The target is an HP0268 domain-containing protein from an unclassified Helicobacter, or possibly one domain of it: MELKLAKKELEDEQQTISLKEIQNQVETNGSATFYLDNDNPIKDIQKMRATLDKNLKSVHLNELRYGIDKNSFLYELHIINY

The starting binder is a nanobody of 115 residues: QVQLVESGGGLVQAGGSLRLSCAASGFIFNIFRMYWYRQAPGKEREWVAAISSNGSSTEYADSVKGRFTISRDNAKNTVYLQMNSLKPEDTAVYYCYVPYFGSYWGQGTQVTVSA

Predicted starting complex, target first:
Amino acid sequence: MELKLAKKELEDEQQTISLKEIQNQVETNGSATFYLDNDNPIKDIQKMRATLDKNLKSVHLNELRYGIDKNSFLYELHIINY
Amino acid sequence: QVQLVESGGGLVQAGGSLRLSCAASGFIFNIFRMYWYRQAPGKEREWVAAISSNGSSTEYADSVKGRFTISRDNAKNTVYLQMNSLKPEDTAVYYCYVPYFGSYWGQGTQVTVSA
């Protein structure tokens, strides 16, 4: 289960992040935020969120708009673990 | 080019206060969450505080709740950490962090709290 990370430049290589990597970063750091590409299927993002909610106290998913075009947005995934 | 520059660290006695600043440039500051982390010698870097893009939501590690306050001024592209009631265990290098495209860290500012 991997999601596409937002790219800085259109020609950059597509990077991904797994559920395990997200969990490890949150457990290590106590809090983490990930910006996910708009090209991720929403059902995959929702599945990732649902899995994280089982073990983490605060999981927030937001749509972050940076332009007027329908595709000018990112998903913000913000997580806190005590 | 993303830059985060922390300042305001120093030596302070227990019970004292310091205010850290982080000047940000090279990205659209007002749409991203900002973080403070710290790292004490021989320890892993740990989360201290986080603030939402417009400043309406703040979160703190349990060890600093009620003593530290994160804030931001989006007109000045700056994040602050007000640290009150400082304890020796707060001694660390404090880092400003933005999880923007590959995660960017500042150089850190040293805070030393003497007994």

The site spans the target's strand residues Ser31 to Thr33, Tyr35, Leu64, Leu74, Glu76, His78 and Ile80, with neighbouring loops that include Ala6 to Lys8, Asn29 and Gly30. Every structure and outcome here is computed, and none is measured. Numbering runs sequentially along each chain, without an antibody scheme. Substitutions are always in the binder, and each step is compared with the incumbent, the best design so far.

How does Tyr35Glu/Pro99Arg affect the favourability of binding? The binder's Tyr35, in CDR1, lies along target residues Ser31 to Thr33 and hydrogen-bonds to Ser31, Thr33 and His78. Pro99, in CDR3, rests against the target's Thr33 and Tyr35. Predicted favourability drops steeply, and no reliable pose emerges. Two flexible, charged side chains probably replace these rings poorly, though either could be responsible.

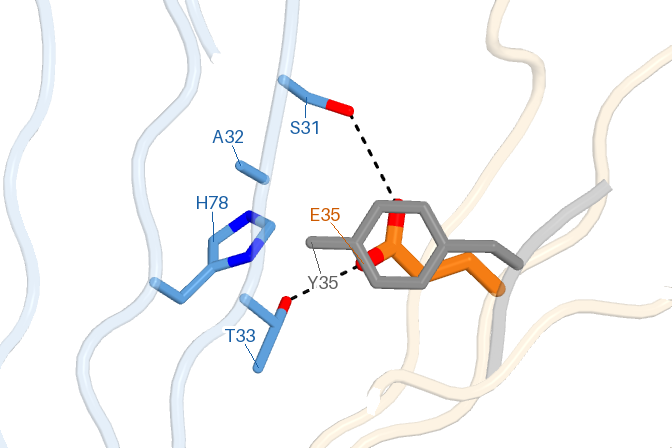
Tyr35Glu, with the old side chain gray, the new one orange, and target Ser31, Ala32, Thr33 and His78 blue. These views use one predicted model apiece and draw its polar contacts as dashes; the text goes by what most predictions agree on, which may be fewer bonds.

Does Phe32Val count as a gain in binding? This CDR1 phenylalanine leans on the target's Tyr35. No, it is predicted to lose binding, and its placement becomes uncertain. Valine is probably too short to stand in for the ring.

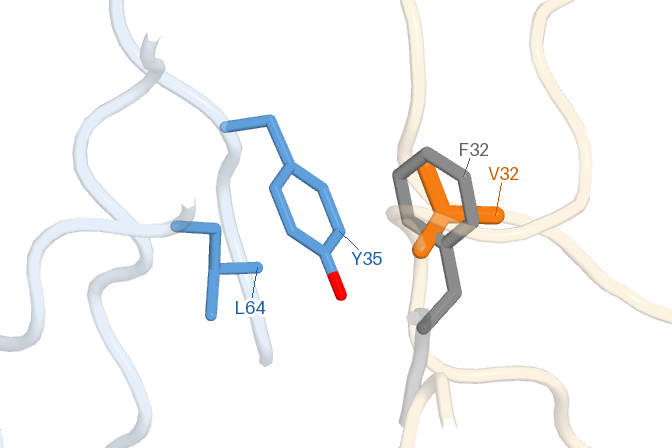
Phe32Val beside target Tyr35 and Leu64.

Imagine changing only Arg33Tyr: how would affinity compare? The CDR1 arginine contacts target Thr33 and His78, forms a salt bridge with Glu76, and hydrogen-bonds through its backbone to the target's Tyr35. Predicted affinity is far higher, and this becomes the incumbent.

Tyrosine keeps those neighbours and the backbone bond, giving up the salt bridge and adding a hydrogen bond to His78. Nearby contacts shift too: the binder's Glu59 gains a bond to target Ser31, while the binder's Tyr35 loses its bond to His78. A rigid ring may cover this strand surface better than a flexible chain whose charge is costly to strip of water.

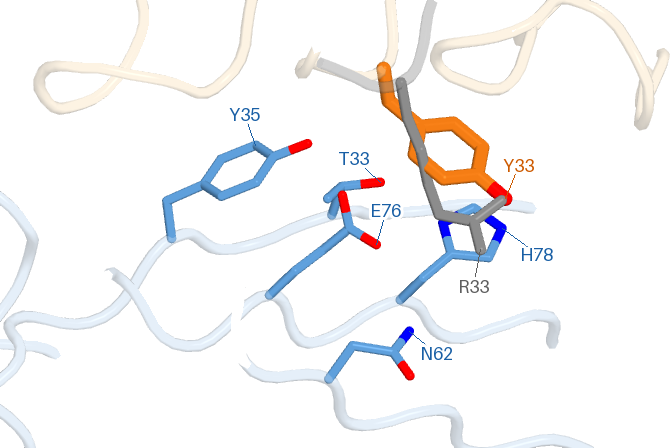
Arg33Tyr among target Thr33, Tyr35, Glu76 and His78.

Would skipping Phe32Tyr/Tyr35Lys mean missing a better binder? Phe32 meets the target's Tyr35, while the binder's Tyr35 hydrogen-bonds to target Ser31, Thr33 and the adjoining backbone. No, predicted binding declines sharply, with no trustworthy pose. Replacing a ring with lysine looks more disruptive than adding a hydroxyl, but the pair cannot be separated.

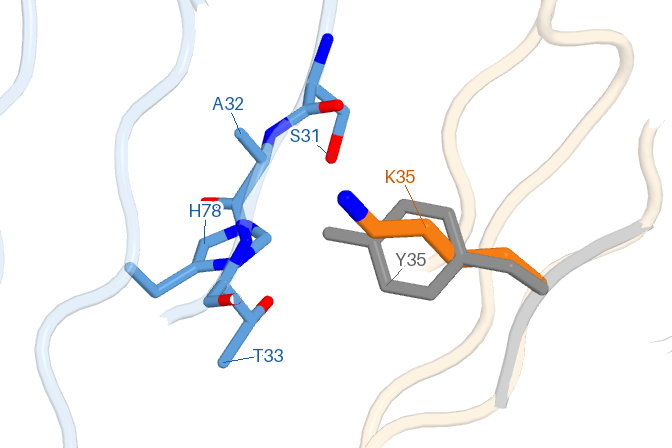
Tyr35Lys overlaid on the incumbent's pose, near target Ser31, Ala32, Thr33 and His78.

Is binding worse or better with Phe32Leu/Tyr33Ile? Phe32 touches the target's Tyr35, and Tyr33 covers target Thr33, Glu76 and His78. It is predicted to be much worse, and the binder finds no convincing position. Both replacements are hydrophobic, which suggests that shape and reach matter in at least one of these spots.

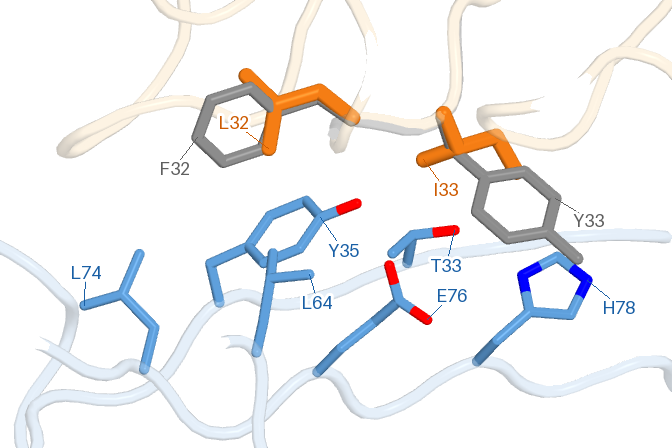
Phe32Leu/Tyr33Ile overlaid on the incumbent's pose, near target Thr33, Tyr35, Leu64, Glu76 and His78.

Suppose Tyr33Arg/Asn54Asp were introduced: what would happen? Tyr33 sits on target Thr33, Glu76 and His78, while Asn54 in CDR2 has no steady contact. Binding is expected to weaken greatly. Arginine restores the salt bridge to Glu76, but the binder's Ile31 and Trp47 lose touch with target Leu64 and Asn29, respectively. Asp54 stays unengaged and may contribute, although the result fits the earlier preference for tyrosine.

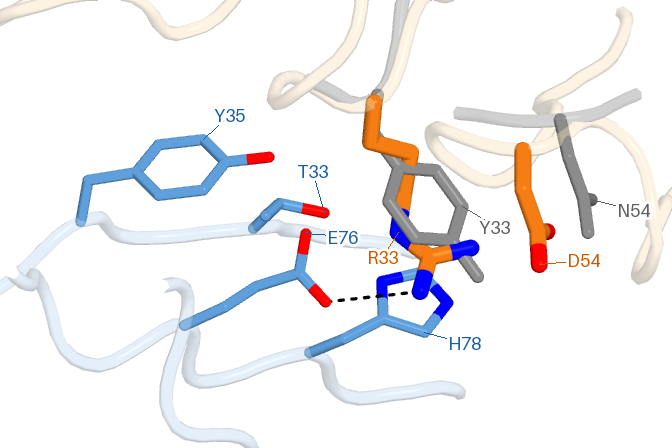
Tyr33Arg/Asn54Asp, with target Thr33, Tyr35, Glu76 and His78.

What does Asn30Ser/Tyr100Leu/Ser103Gly do to the favourability of binding? Asn30 in CDR1 and Ser103 in CDR3 make no lasting contact, and Tyr100 in CDR3 only grazes target Ala6, Lys7 and Tyr35. Predicted favourability rises, and all three are carried forward. Leu100 settles against the target's Tyr35, and the binder's framework Tyr37 gains a hydrogen bond to target Asn29. Ser30 and Gly103 remain unengaged. A snugger leucine is plausible, but no variant isolates it.

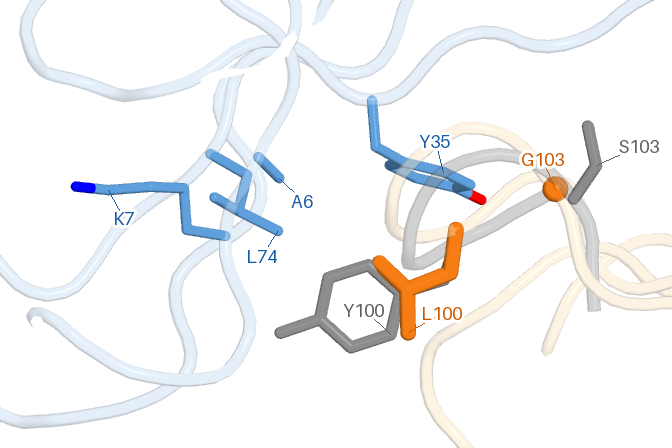
Tyr100Leu/Ser103Gly, with target Ala6, Lys7, Tyr35 and Leu74.

Should Gly26Arg be considered a gain? This CDR1 glycine just brushes target Lys8. No, the predicted effect is neutral, so the incumbent stays. Arginine makes the same glancing contact, and the bond from binder Tyr37 to target Asn29 disappears. The position seems too peripheral to matter much.

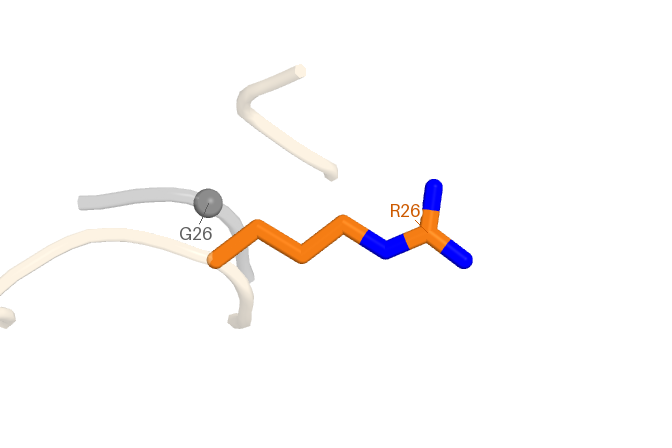
Gly26Arg, with no target residue close enough to draw.

Picture a version differing only by Ile28Asn/Ile31Leu: how would its affinity compare? Both sit in CDR1, where Ile28 has no steady partner and Ile31 touches target Leu64. Predicted affinity is higher, and this becomes the incumbent. Leu31 still meets Leu64 and Asn28 remains free, so the contacts do not explain the gain.

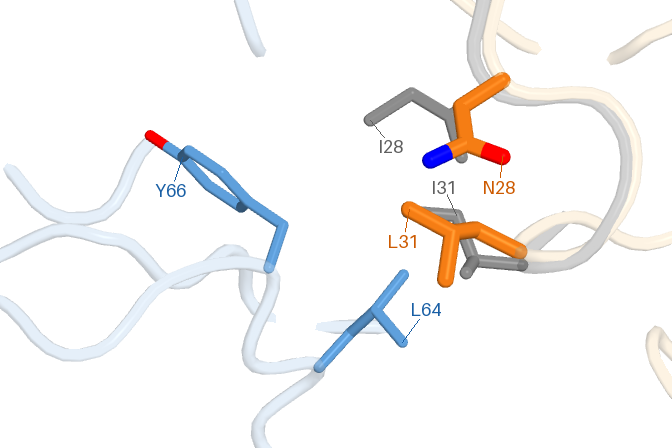
Ile28Asn/Ile31Leu, with target Leu64 and Tyr66.

Would passing over Tyr35Thr cost us a better binder? The binder's tyrosine lies along target Ser31 to Thr33, hydrogen-bonding to both side chains and backbone. No, predicted binding falls a long way, and the pose becomes unreliable. Threonine retains a hydroxyl but presumably cannot reach the same partners or cover the strand.

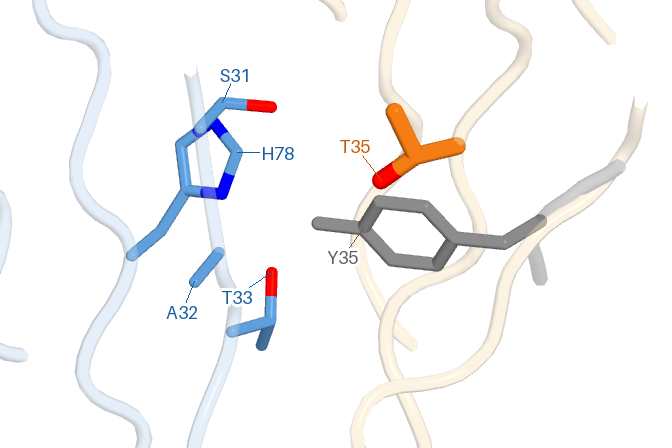
Tyr35Thr beside target Ser31, Ala32, Thr33 and His78.

Is binding worse or better with Tyr35Pro/Glu59Val? Tyr35 holds that same target strand, while Glu59 in CDR2 hydrogen-bonds to target Ser31 and His78 and touches Ile80. The prediction is far worse, with no dependable docking arrangement. Neither new side chain can form hydrogen bonds, so either could do harm.

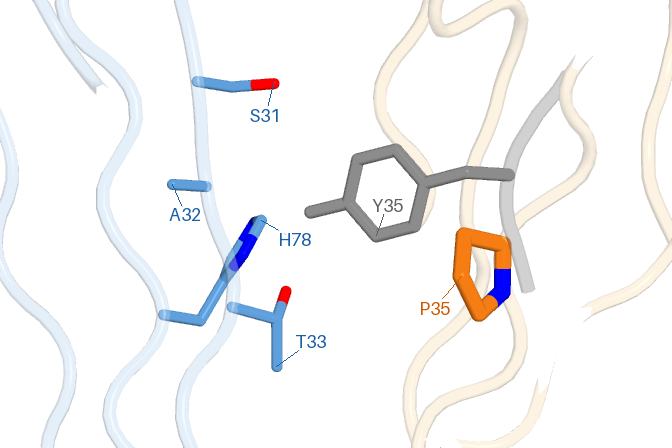
Tyr35Pro, with target Ser31, Ala32, Thr33 and His78.

Suppose Tyr35Pro were introduced alone, replacing the ring along target Ser31 to Thr33: what then? Binding is expected to weaken severely, again without a credible pose. Proline is thus sufficient for a large loss, and the effect of Glu59Val remains unknown. Besides removing the ring and hydroxyl, proline may distort the binder's own strand.

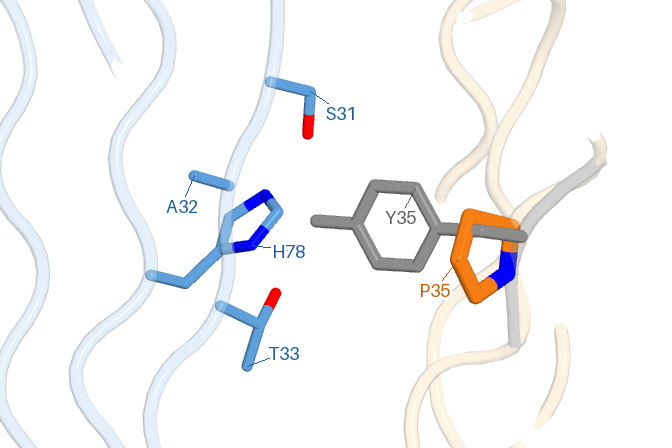
Tyr35Pro overlaid on the incumbent's pose, beside target Ser31, Ala32, Thr33 and His78.

How is the favourability of binding affected by Tyr33Thr? Tyr33 covers target Thr33, Glu76 and His78, with a backbone bond to the target's Tyr35. Predicted favourability goes far down, and the binder cannot be placed with confidence. Threonine could in principle keep the backbone bond, so the likely problem is its short reach.

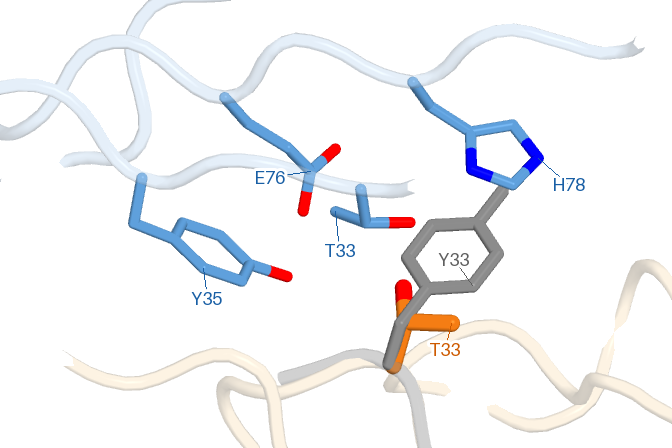
Tyr33Thr overlaid on the incumbent's pose, near target Thr33, Tyr35, Glu76 and His78.

Does Ser52Asn count as a gain? This CDR2 serine has no regular contact with the target. No, predicted binding is about the same, and the substitution is not kept. Asparagine finds no partner either, which probably explains the indifference.

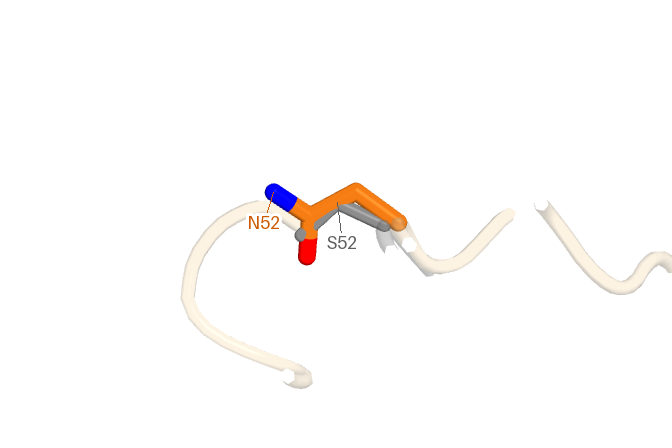
Ser52Asn, with no target residue within drawing range.

Imagine a version carrying Tyr33Asn/Phe101Asn: how would affinity compare? Tyr33 covers target Thr33, Glu76 and His78, and Phe101 in CDR3 lies against target Ala6, Lys7 and Lys8. Predicted affinity is much lower, and no clear pose survives. Small amides probably cannot supply the surface of two aromatic rings, though each one's share is unknown.

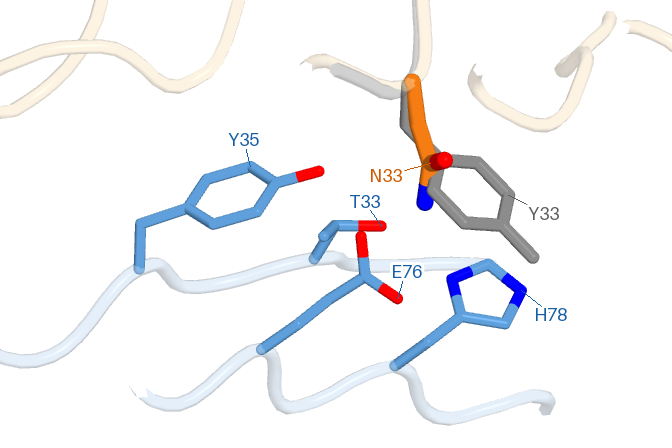
Tyr33Asn overlaid on the incumbent's pose, near target Thr33, Tyr35, Glu76 and His78.

Would leaving out Leu31Ala/Phe101Gln mean missing a better binder? Leu31 contacts target Leu64, and Phe101 the target loop from Ala6 to Lys8. No, predicted binding drops heavily, leaving the pose in doubt. Both substitutions remove nonpolar surface, including a ring suited to the hydrocarbon stems of lysines, and either may explain the loss.

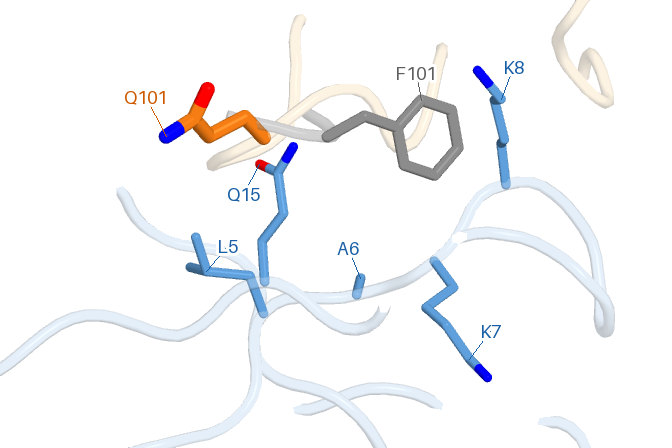
Phe101Gln beside target Leu5, Ala6, Lys7, Lys8 and Gln15.

Is binding worse or better with Tyr35Glu/Leu100Ile? The binder's Tyr35 runs along target Ser31 to Thr33, and Leu100 rests on the target's Tyr35. It is predicted to be far worse. Ile100 keeps its contact, but Glu35 only skims target Thr33, and binder Trp47 loses target Gly30. The missing tyrosine is the likelier cause, given the earlier results at that position.

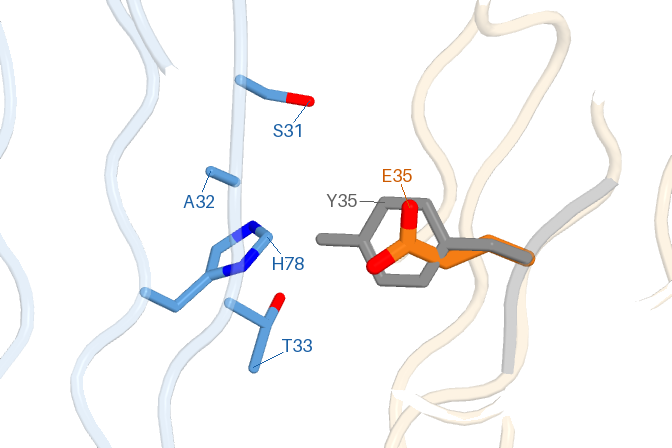
Tyr35Glu, with target Ser31, Ala32, Thr33 and His78.

The best design overall carries Ile28Asn/Asn30Ser/Ile31Leu/Arg33Tyr/Tyr100Leu/Ser103Gly. It is predicted to bind far better than the start, with a confidently modelled interface.

Its sequence is: QVQLVESGGGLVQAGGSLRLSCAASGFNFSLFYMYWYRQAPGKEREWVAAISSNGSSTEYADSVKGRFTISRDNAKNTVYLQMNSLKPEDTAVYYCYVPLFGGYWGQGTQVTVSA

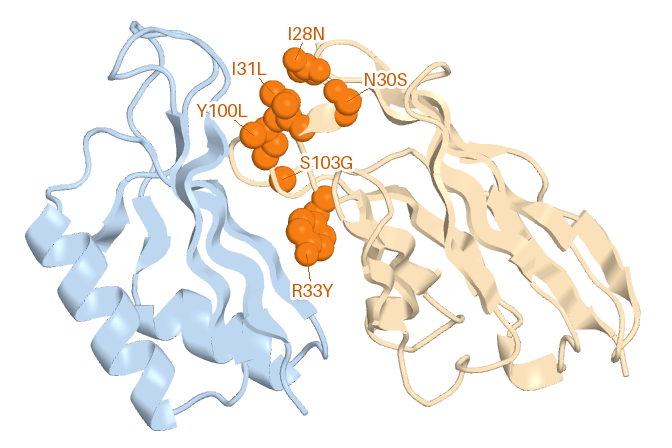
The final complex, with the target pale blue, the binder pale orange and the changed side chains as orange spheres.

The predictions favour a binder that lays aromatic rings across this target's strands. Binder position 35 wants tyrosine, which both packs and hydrogen-bonds along target Ser31 to Thr33; every variant replacing it fares far worse. Position 33 also wants tyrosine, over target Thr33, Glu76 and His78, even at the price of a salt bridge. Position 32 prefers phenylalanine to valine against the target's Tyr35.

Around this core, the favoured design puts Leu31 on target Leu64, Pro99 and Leu100 on the target's Tyr35, and Phe101 on the Ala6 to Lys8 loop. Glu59 bonds to target Ser31 and His78. These five positions were changed only in combination, so their individual importance is less certain, and the framework contacts of Tyr37 and Trp47 go untested.

The predictions argue against short or charged side chains at binder positions 33 and 35, against proline at 35 and, more tentatively, against polar replacements for Phe101. The substitutions tried at 26 and 52, away from the core, make little predicted difference.